Mutations in a nanobody designed against a Martelella head-tail adaptor protein

Target, the head-tail adaptor protein from Martelella: MQALDPGAFSVRLELLSPVSVSDGQGGAEISYSLVERLWARLEPVSIGFDEEANGSVVRVTHEIWMRARSDLAPGMRLRMGSRNFAINGWRDPDETGRYTVCRTEEVGL

Starting nanobody (VHH), the binder: QLQLVESGGGLVQAGGSMRLSCAASRNVAIMLMGWHRQAPGKQRELVAKIYYEFTSYADSVKGRFTISRDNTKNTVYLQMNSLKVEDTAVYYCAAADISRNKVYWGQGTQVTVSS

Computed backbone of the complex, before any changes:
């Protein structure tokens, strides 16, 4: 397994938590606050130009590997510089409690 | 709006090489860029794509074609080596803007490989 190889977890990411902020008109906008910086590995899963069933004409998805953590919650994102990855789910990939793998979709903002 | 202009196509003998260029009207560094082709009587197919450091190729062109980009010139390239008659097609550049959920296409450049 490559999980103990320091070169495999070489990408520096920011874990972000959503914060709802009133827009002053009865609605709300989402902003993000930093939870923690972490080391990760990005594995591209799907990169497509064609229209998707959900109406998307382009989707870029990654599995993002990190050390195990228990503080992930719906609506969180990972950020690398200007790149943002919406976390759509996570799992323990080998059920050993050592790693968390996030299923992510790259988004703008 | 984003405009893409392909160039570099033409006539080449089998076994030869050719480089296509795709000039973008603005910065495309954060976009998924790709080359597609459409041969007569066939559907358009993805040939190569590049997203940051990640590149990917159709099986039919692996080892012969290389996609690259120069972000200082807003240009994406397709180096085509060991060309075959089967590579004859109109080649299109594509750029995908994830934040706007939109794909932009060039008008295409003809590549003809003669035996």
């Amino acid at each position: 397994m490559q999980a103990l190889d320091p070169g495999a977890f070489s990408v520096r990411l920011e874990l972000l938590s959503p914060v709802s902020v009133s827009d002053g008109q009865g609605g709300a906008e989402i902003s993000y606050s930093l939870v923690e910086r972490l080391w990760a590995r990005l594995e591209p899963v799907s990169i497509g130009f064609d229209e998707e069933a959900n109406g998307s004409v382009v989707r870029v998805t990654h599995e993002i590997w990190m050390r195990a953590r228990s503080d992930l919650a719906p609506g969180m994102r990972l950020r690398m510089g200007s790149r943002n990855f919406a976390i759509n789910g996570w799992r323990d990939p080998d059920e050993t409690g050592r790693y968390t793998v996030c299923r992510t979709e790259e988004v703008g903002l | 709006q984003l405009q893409l202009v392909e160039s570099g196509g033409g006539l080449v003998q089998a076994g030869g090489s050719m480089r296509l260029s795709c000039a973008a009207s603005r910065n495309v560094a954060i976009m998924l860029m790709g080359w597609h082709r459409q041969a007569p009587g066939k559907q358009r197919e993805l040939v190569a794509k590049i997203y940051y450091e990640f590149t990917s190729y159709a099986d039919s062109v692996k080892g012969r074609f290389t996609i690259s980009r120069d972000n200082t010139k807003n240009t994406v390239y397709l180096q085509m080596n060991s060309l075959k008659v089967e590579d004859t097609a109109v080649y299109y550049c594509a750029a995908a803007d994830i934040s706007r959920n939109k794909v932009y296409w060039g008008q295409g450049t003809q590549v003809t490989v003669s035996s």

The modelled site on the target comprises strand residues P44, I47 to E51, S56 to V58, V60, H62, R83, E105 and E106, and loop residues V107 and G108. Each chain is numbered sequentially, without an antibody numbering scheme. All structures, and the effects of all mutations, are computed rather than measured. Each trial mutates the parent, the best design so far, and is compared with it.

Trial 1, L to K at position 32 in CDR1 and I to T at position 98 in CDR3, is computed to be unfavorable. Both mutations make hydrophobic positions more polar, but neither the starting design nor the variant is placed reliably on the target, so contacts cannot explain the result.

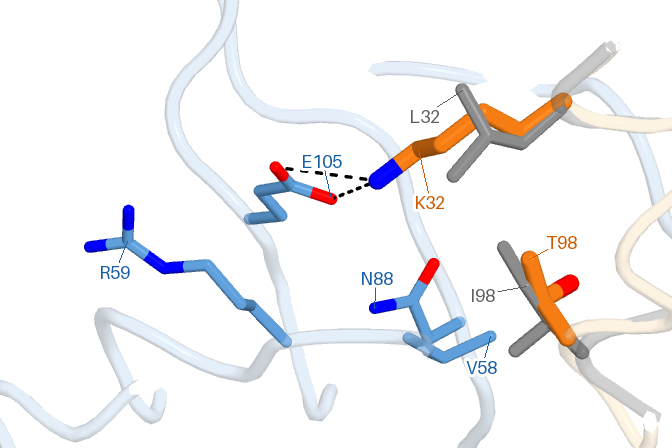
Binder positions 32 (L to K) and 98 (I to T), with the old binder laid onto the new pose, old side chains gray, new ones orange, and target V58, R59, N88 and E105 blue. Each close-up shows one of several predicted models, with close polar atoms joined by dashes; the text goes by what most predictions agree on, which may be fewer bonds.

Trial 2, Y to R at position 51 and F to I at position 54, scores below the parent. CDR2 gives up two aromatic rings, and the binding mode remains uncertain.

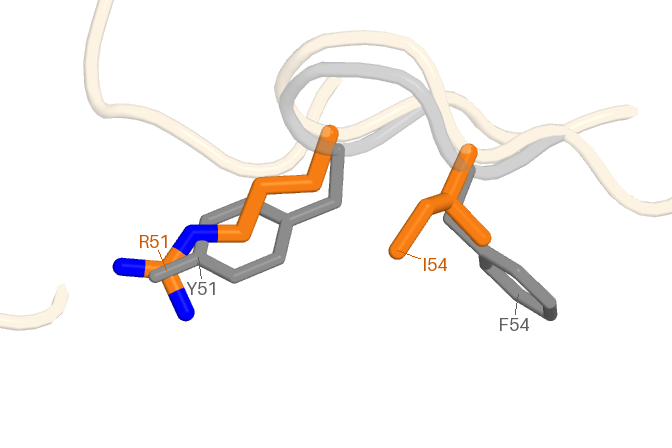
Binder positions 51 (Y to R) and 54 (F to I), with the old binder laid onto the new pose and no target residue near enough to draw.

Trial 3, Y to R at position 52 in CDR2 and N to A at position 101 in CDR3, gives a poorer predicted binder. Again there is no dependable complex to interpret, and the starting design remains the parent.

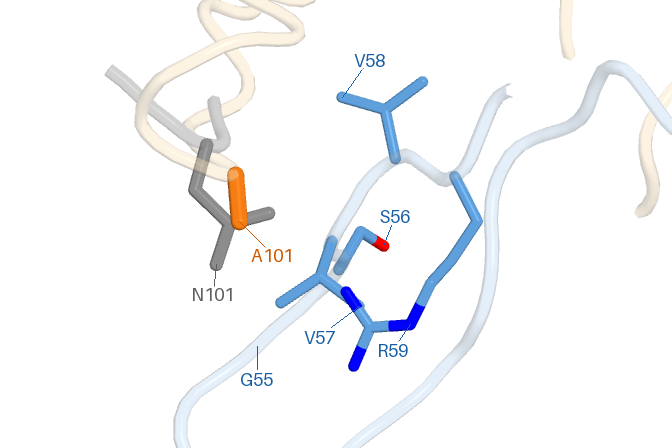
Binder position 101 (N to A), with target G55, S56, V57, V58 and R59.

Trial 4, K to Y at position 49 in CDR2, is predicted to bind better and becomes the parent. The nanobody now takes a defined position, with its Y49 against target I47. An aromatic ring probably suits this hydrophobic neighbor better than lysine, whose charge is costly to bury.

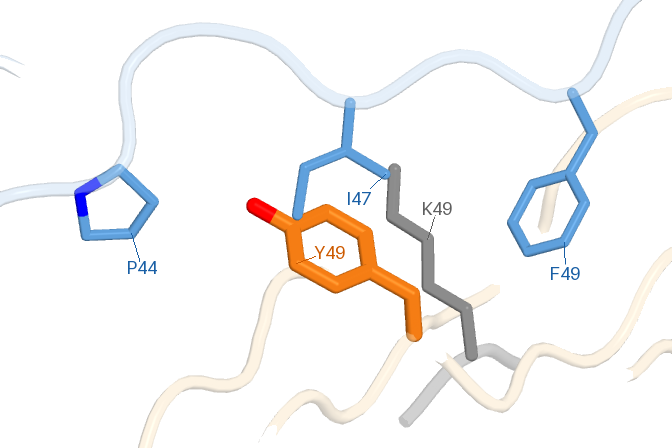
Binder position 49 (K to Y), with target P44, I47 and F49.

Trial 5, Y to K at position 51 in CDR2, brings a large predicted loss. The parent's Y51 lies against target R83 and E106 and hydrogen bonds to E106, whereas the variant has no reliable placement. Lysine could in principle pair with the glutamate, but it lacks the ring and may be repelled by the arginine.

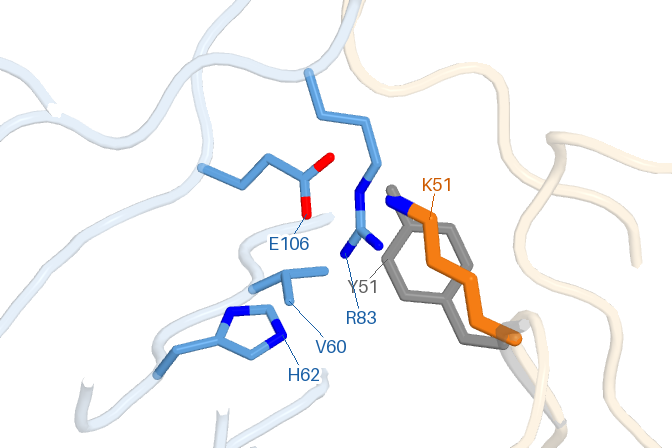
Binder position 51 (Y to K), with the variant laid onto the parent's pose beside target V60, H62, R83 and E106.

Trial 6, N to M at position 101, scores far below the parent. Binder N101 only grazes target S56, V57 and V58, yet with methionine the binding mode becomes uncertain. Such light contacts do not explain so large an effect.

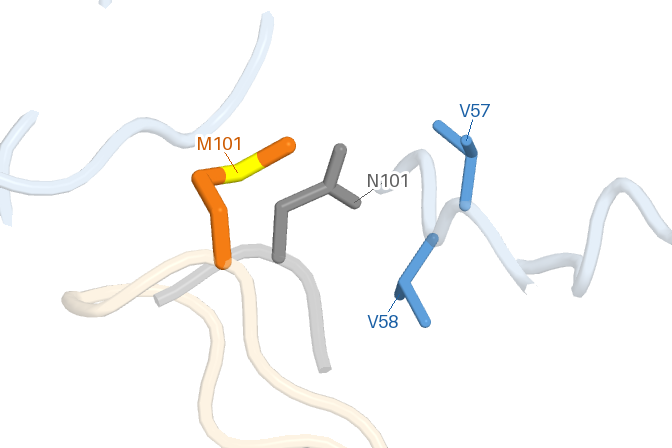
Binder position 101 (N to M), with target V57 and V58.

Trial 7, F to E at position 54 in CDR2 and A to G at position 96 in CDR3, is computed to be favorable, and both mutations are carried forward. Binder E54 rests on target P44, as the phenylalanine does. Binder A96 packs against target F49 and V58, which glycine only brushes, while binder L32 gains contact with target G48 and V58, and binder I98 with V58. Removing a methyl group may let neighboring residues settle closer, but neither mutation is tested alone.

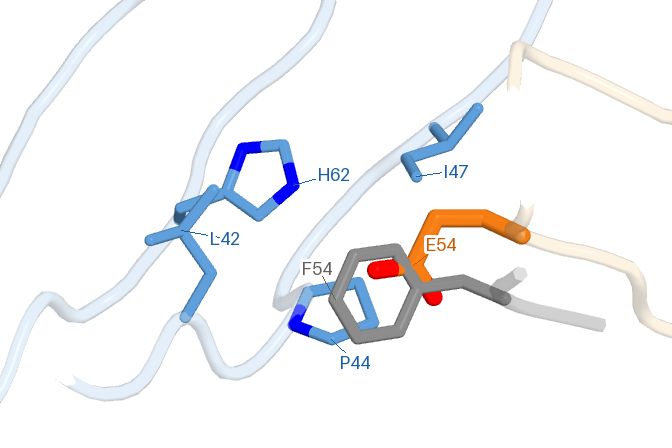
Binder position 54 (F to E), with target L42, P44, I47 and H62.

Trial 8, Y to K at position 49 and I to Y at position 98, is predicted to bind far worse. In the parent, Y49 meets target I47, and I98 sits among target V58, V60, E106 and V107; the variant cannot be placed with confidence. Reversing trial 4 may be enough to account for this, though a bulky ring at position 98 could contribute.

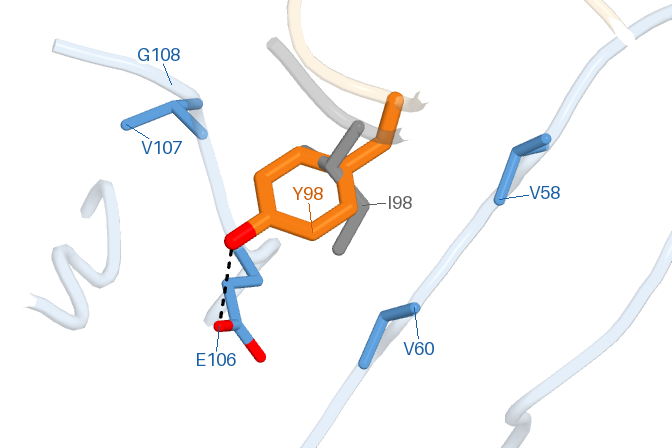
Binder position 98 (I to Y), with target V58, V60, E106, V107 and G108.

Trial 9, Y to R at position 52 and N to R at position 101, scores about level with the parent, which is retained. Binder R52 keeps the tyrosine's contact with target R83 but brings like charges together. Binder R101 replaces glancing contact with target V57 and V58 with a salt bridge to target E52. The repulsion and attraction may offset each other.

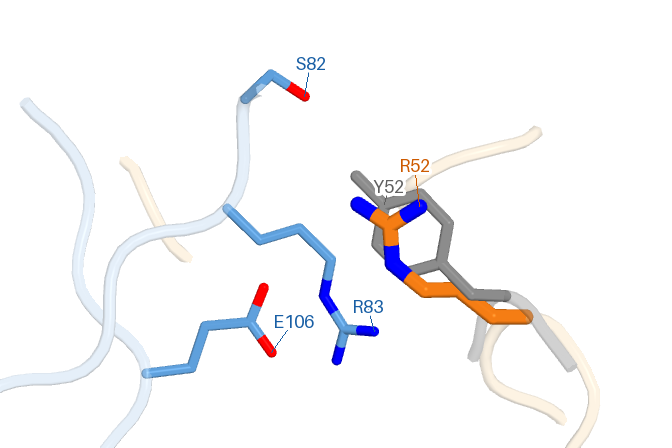
Binder position 52 (Y to R), with target S82, R83 and E106.

Trial 10, I to Y at position 98 and N to M at position 101, gives a far poorer predicted binder. The parent's I98 fits against the target's valine-rich patch, while the variant has no trustworthy pose. Methionine at position 101 is strongly unfavorable alone in trial 6, so the tyrosine's share remains unknown.

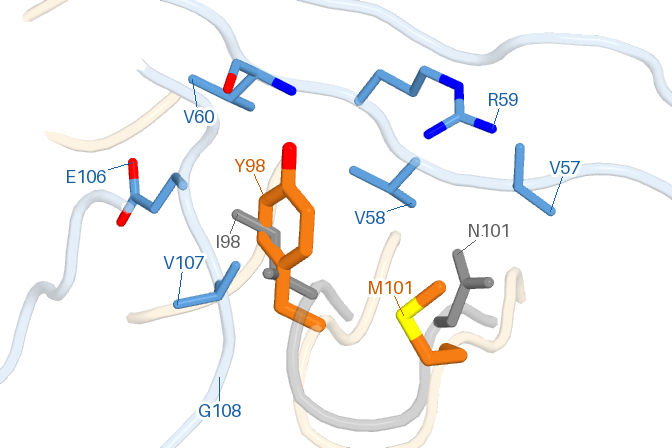
Binder positions 98 (I to Y) and 101 (N to M), with target V57, V58, R59, V60, E106, V107 and G108.

Trial 11, Y to S at position 51 and E to M at position 54, is computed to be strongly unfavorable. The parent's Y51 contacts target V60, R83 and E106, and its E54 contacts target P44; the variant's placement is unresolved. Serine keeps a hydroxyl but is probably too short to reproduce the tyrosine's packing or its hydrogen bond to E106. This agrees with trial 5, although the methionine may also matter.

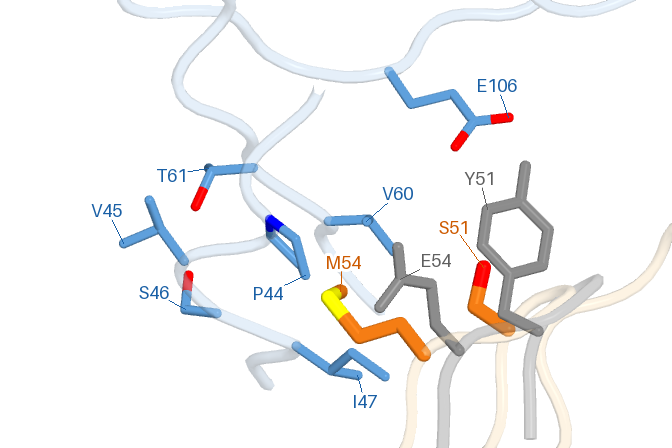
Binder positions 51 (Y to S) and 54 (E to M), with target P44, V45, S46, I47, V60, T61 and E106.

Trial 12, A to T at position 95 and I to S at position 98, both in CDR3, is a predicted loss. Either residue at position 95 just reaches target F49. Binder I98 packs against target V58, V60, E106 and V107, whereas serine merely skims V58, E106, V107 and G108. Reduced hydrophobic packing at position 98 is therefore the likelier cause.

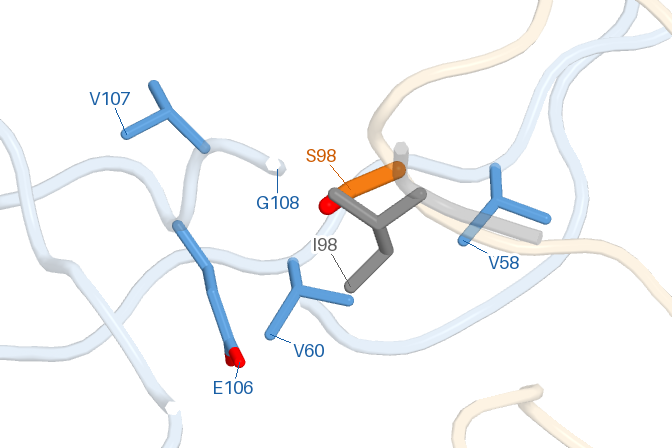
Binder position 98 (I to S), with target V58, V60, E106, V107 and G108.

Trial 13, N to K at position 101 and V to L at position 103, both in CDR3, scores far above the parent and replaces it. Where asparagine makes only faint contact, binder K101 forms a salt bridge with target E105 and a hydrogen bond to the backbone of target V58. Binder L103 keeps the valine's contacts with target F49, S56 and V58, gives up V57, and reaches D50 and E51.

The interface also shifts elsewhere. In the binder's framework, H36 gains a hydrogen bond to the backbone of target F49, and R44 a salt bridge with target D50. Binder Y49 now meets target F49, while binder L32 leaves target I47, G48 and V58. A complementary charge and a longer aliphatic side chain plausibly reseat the nanobody together, but their contributions cannot be separated.

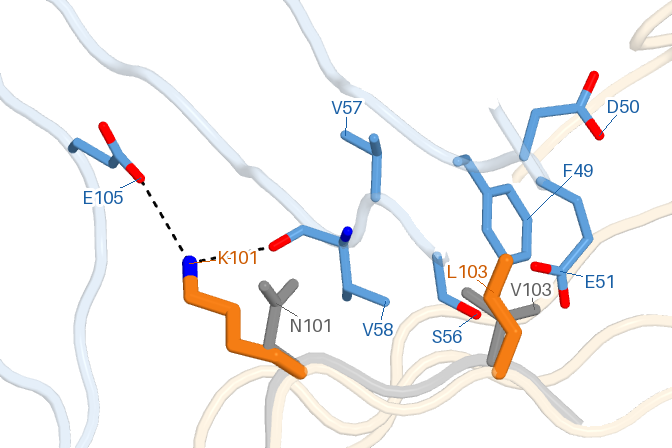
Binder positions 101 (N to K) and 103 (V to L), with target F49, D50, E51, S56, V57, V58 and E105.

Trial 14, S to M at position 99 and K to Q at position 102, both in CDR3, is predicted to bind worse. Methionine packs against target G108, which serine hardly reaches, and position 102 stays in marginal contact with target V58. These contacts offer no clear reason for the result.

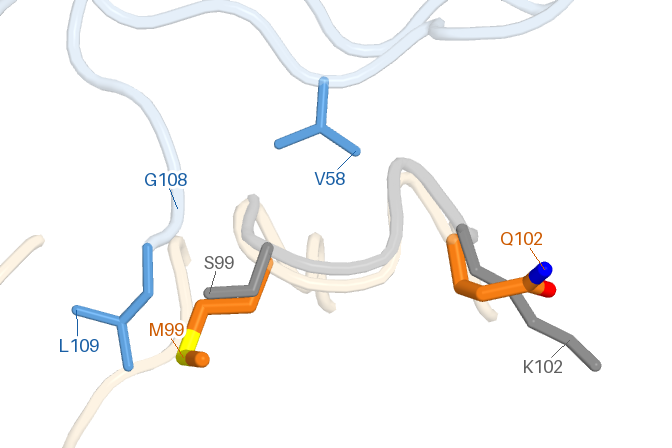
Binder positions 99 (S to M) and 102 (K to Q), with target V58, G108 and L109.

Trial 15, L to W at position 32 in CDR1 and A to M at position 94 in CDR3, produces a large predicted loss. Both parent residues lie against target F49, and the variant has no well-defined binding mode. Enlarging both probably leaves too little room for the target's ring.

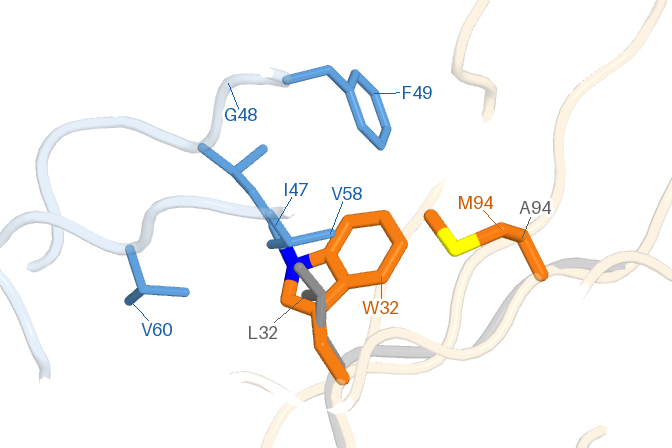
Binder positions 32 (L to W) and 94 (A to M), with target I47, G48, F49, V58 and V60.

Trial 16, L to V at position 32 and L to N at position 103, scores below the parent. Binder V32 keeps target F49 and adds I47 and V58. Binder N103 retains target F49 and S56 and hydrogen bonds to the D50 backbone, but lacks leucine's packing against D50, E51 and V58. Binder Y51 gains target R83 and binder I98 gains target V58, yet the contacts that binder H36, R44 and Y49 acquire in trial 13 disappear. Those losses appear to outweigh the additions.

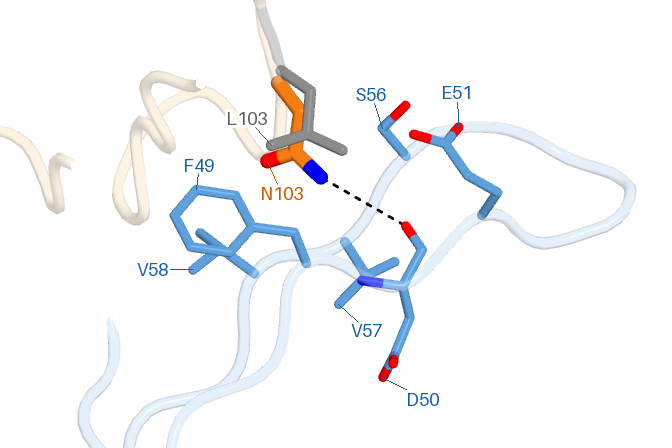
Binder position 103 (L to N), with target F49, D50, E51, S56, V57 and V58.

Trial 17, G to W at position 96 and L to Y at position 103, is computed to be highly unfavorable. Both parent residues are near target F49 and V58, and no reliable complex emerges for the variant. Two large rings probably overcrowd this shared space.

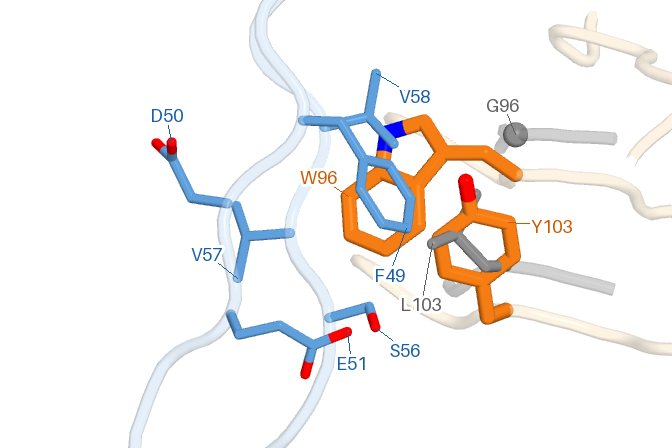
Binder positions 96 (G to W) and 103 (L to Y), with target F49, D50, E51, S56, V57 and V58.

Trial 18, L to I at position 32 and L to Y at position 103, yields a much poorer predicted binder. Binder I32 contacts target I47, V58 and V60 instead of F49. Binder Y103 keeps target F49, S56 and V58 but loses D50 and E51. As in trial 16, binder H36 loses its hydrogen bond, R44 its salt bridge and Y49 its contact with target F49. Leucine's shape may support that arrangement, though both trials alter positions 32 and 103 together.

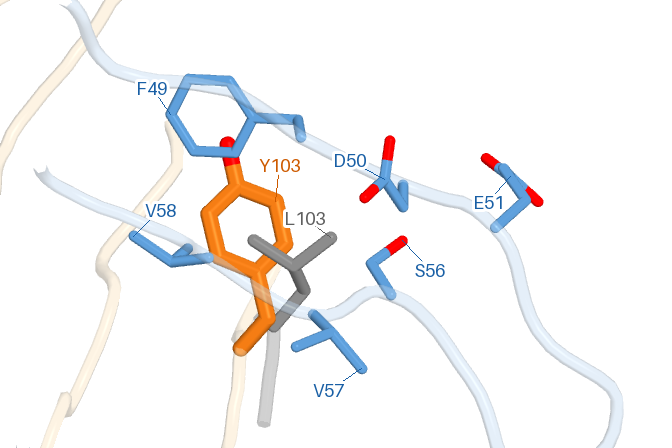
Binder position 103 (L to Y), with target F49, D50, E51, S56, V57 and V58.

Trial 19, M to W at position 33 in CDR1, is predicted to bind worse. Either side chain only brushes target F49, and binder I98 gains contact with target V58, so the contacts leave the loss unexplained.

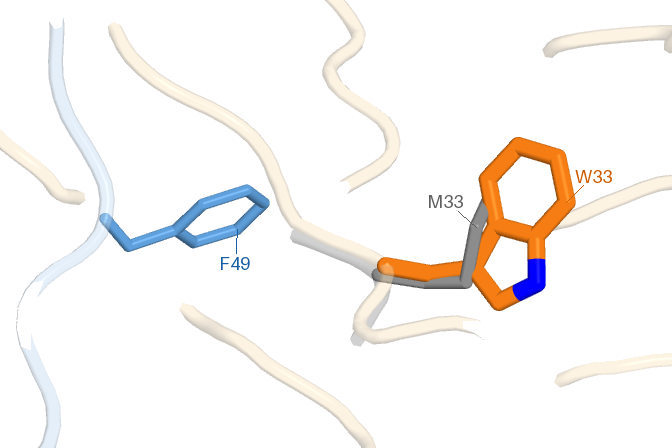
Binder position 33 (M to W), with target F49.

The best design is that of trial 13, which is predicted to bind far better than the start and has a confidently modelled interface. It carries K to Y at position 49, F to E at position 54, A to G at position 96, N to K at position 101 and V to L at position 103.

Its sequence: QLQLVESGGGLVQAGGSMRLSCAASRNVAIMLMGWHRQAPGKQRELVAYIYYEETSYADSVKGRFTISRDNTKNTVYLQMNSLKVEDTAVYYCAAGDISRKKLYWGQGTQVTVSS

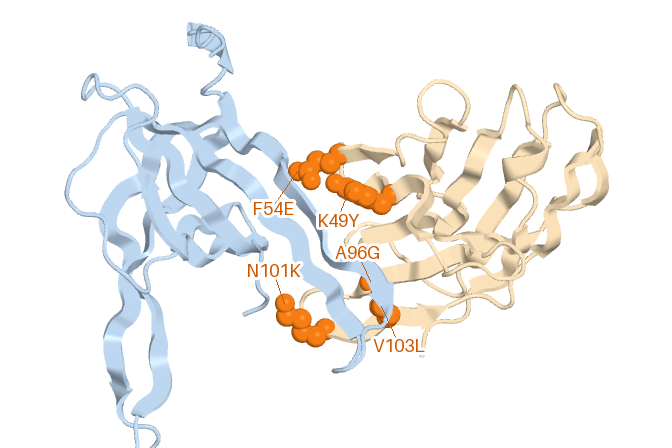
The whole final complex, with the target pale blue, the binder pale orange and side chains that differ from the start as orange spheres.

The predictions favor a binder that surrounds target F49 without crowding it, using L32, H36, L46, Y49, A94 and L103, with a small residue at position 96. In CDR2, single mutations support tyrosine over lysine at position 49, against target I47, and at position 51, which hydrogen bonds to target E106. Binder Y52 rests on target R83, and the aliphatic binder I98 covers target V60 and V107.

Around this hydrophobic center, the predictions favor matched polar partners: binder K101 with target E105 and the V58 backbone, and binder E54 with target H62. The binder's framework contributes too, pairing H36 with the backbone of target F49, R44 with target D50 and W105 with target E51. The predictions disfavor methionine at position 101 and tryptophan at position 33. On the weaker evidence of paired mutations, they also argue against serine at position 51 or 98, added bulk at positions 94 and 96, and replacing the leucines at positions 32 and 103.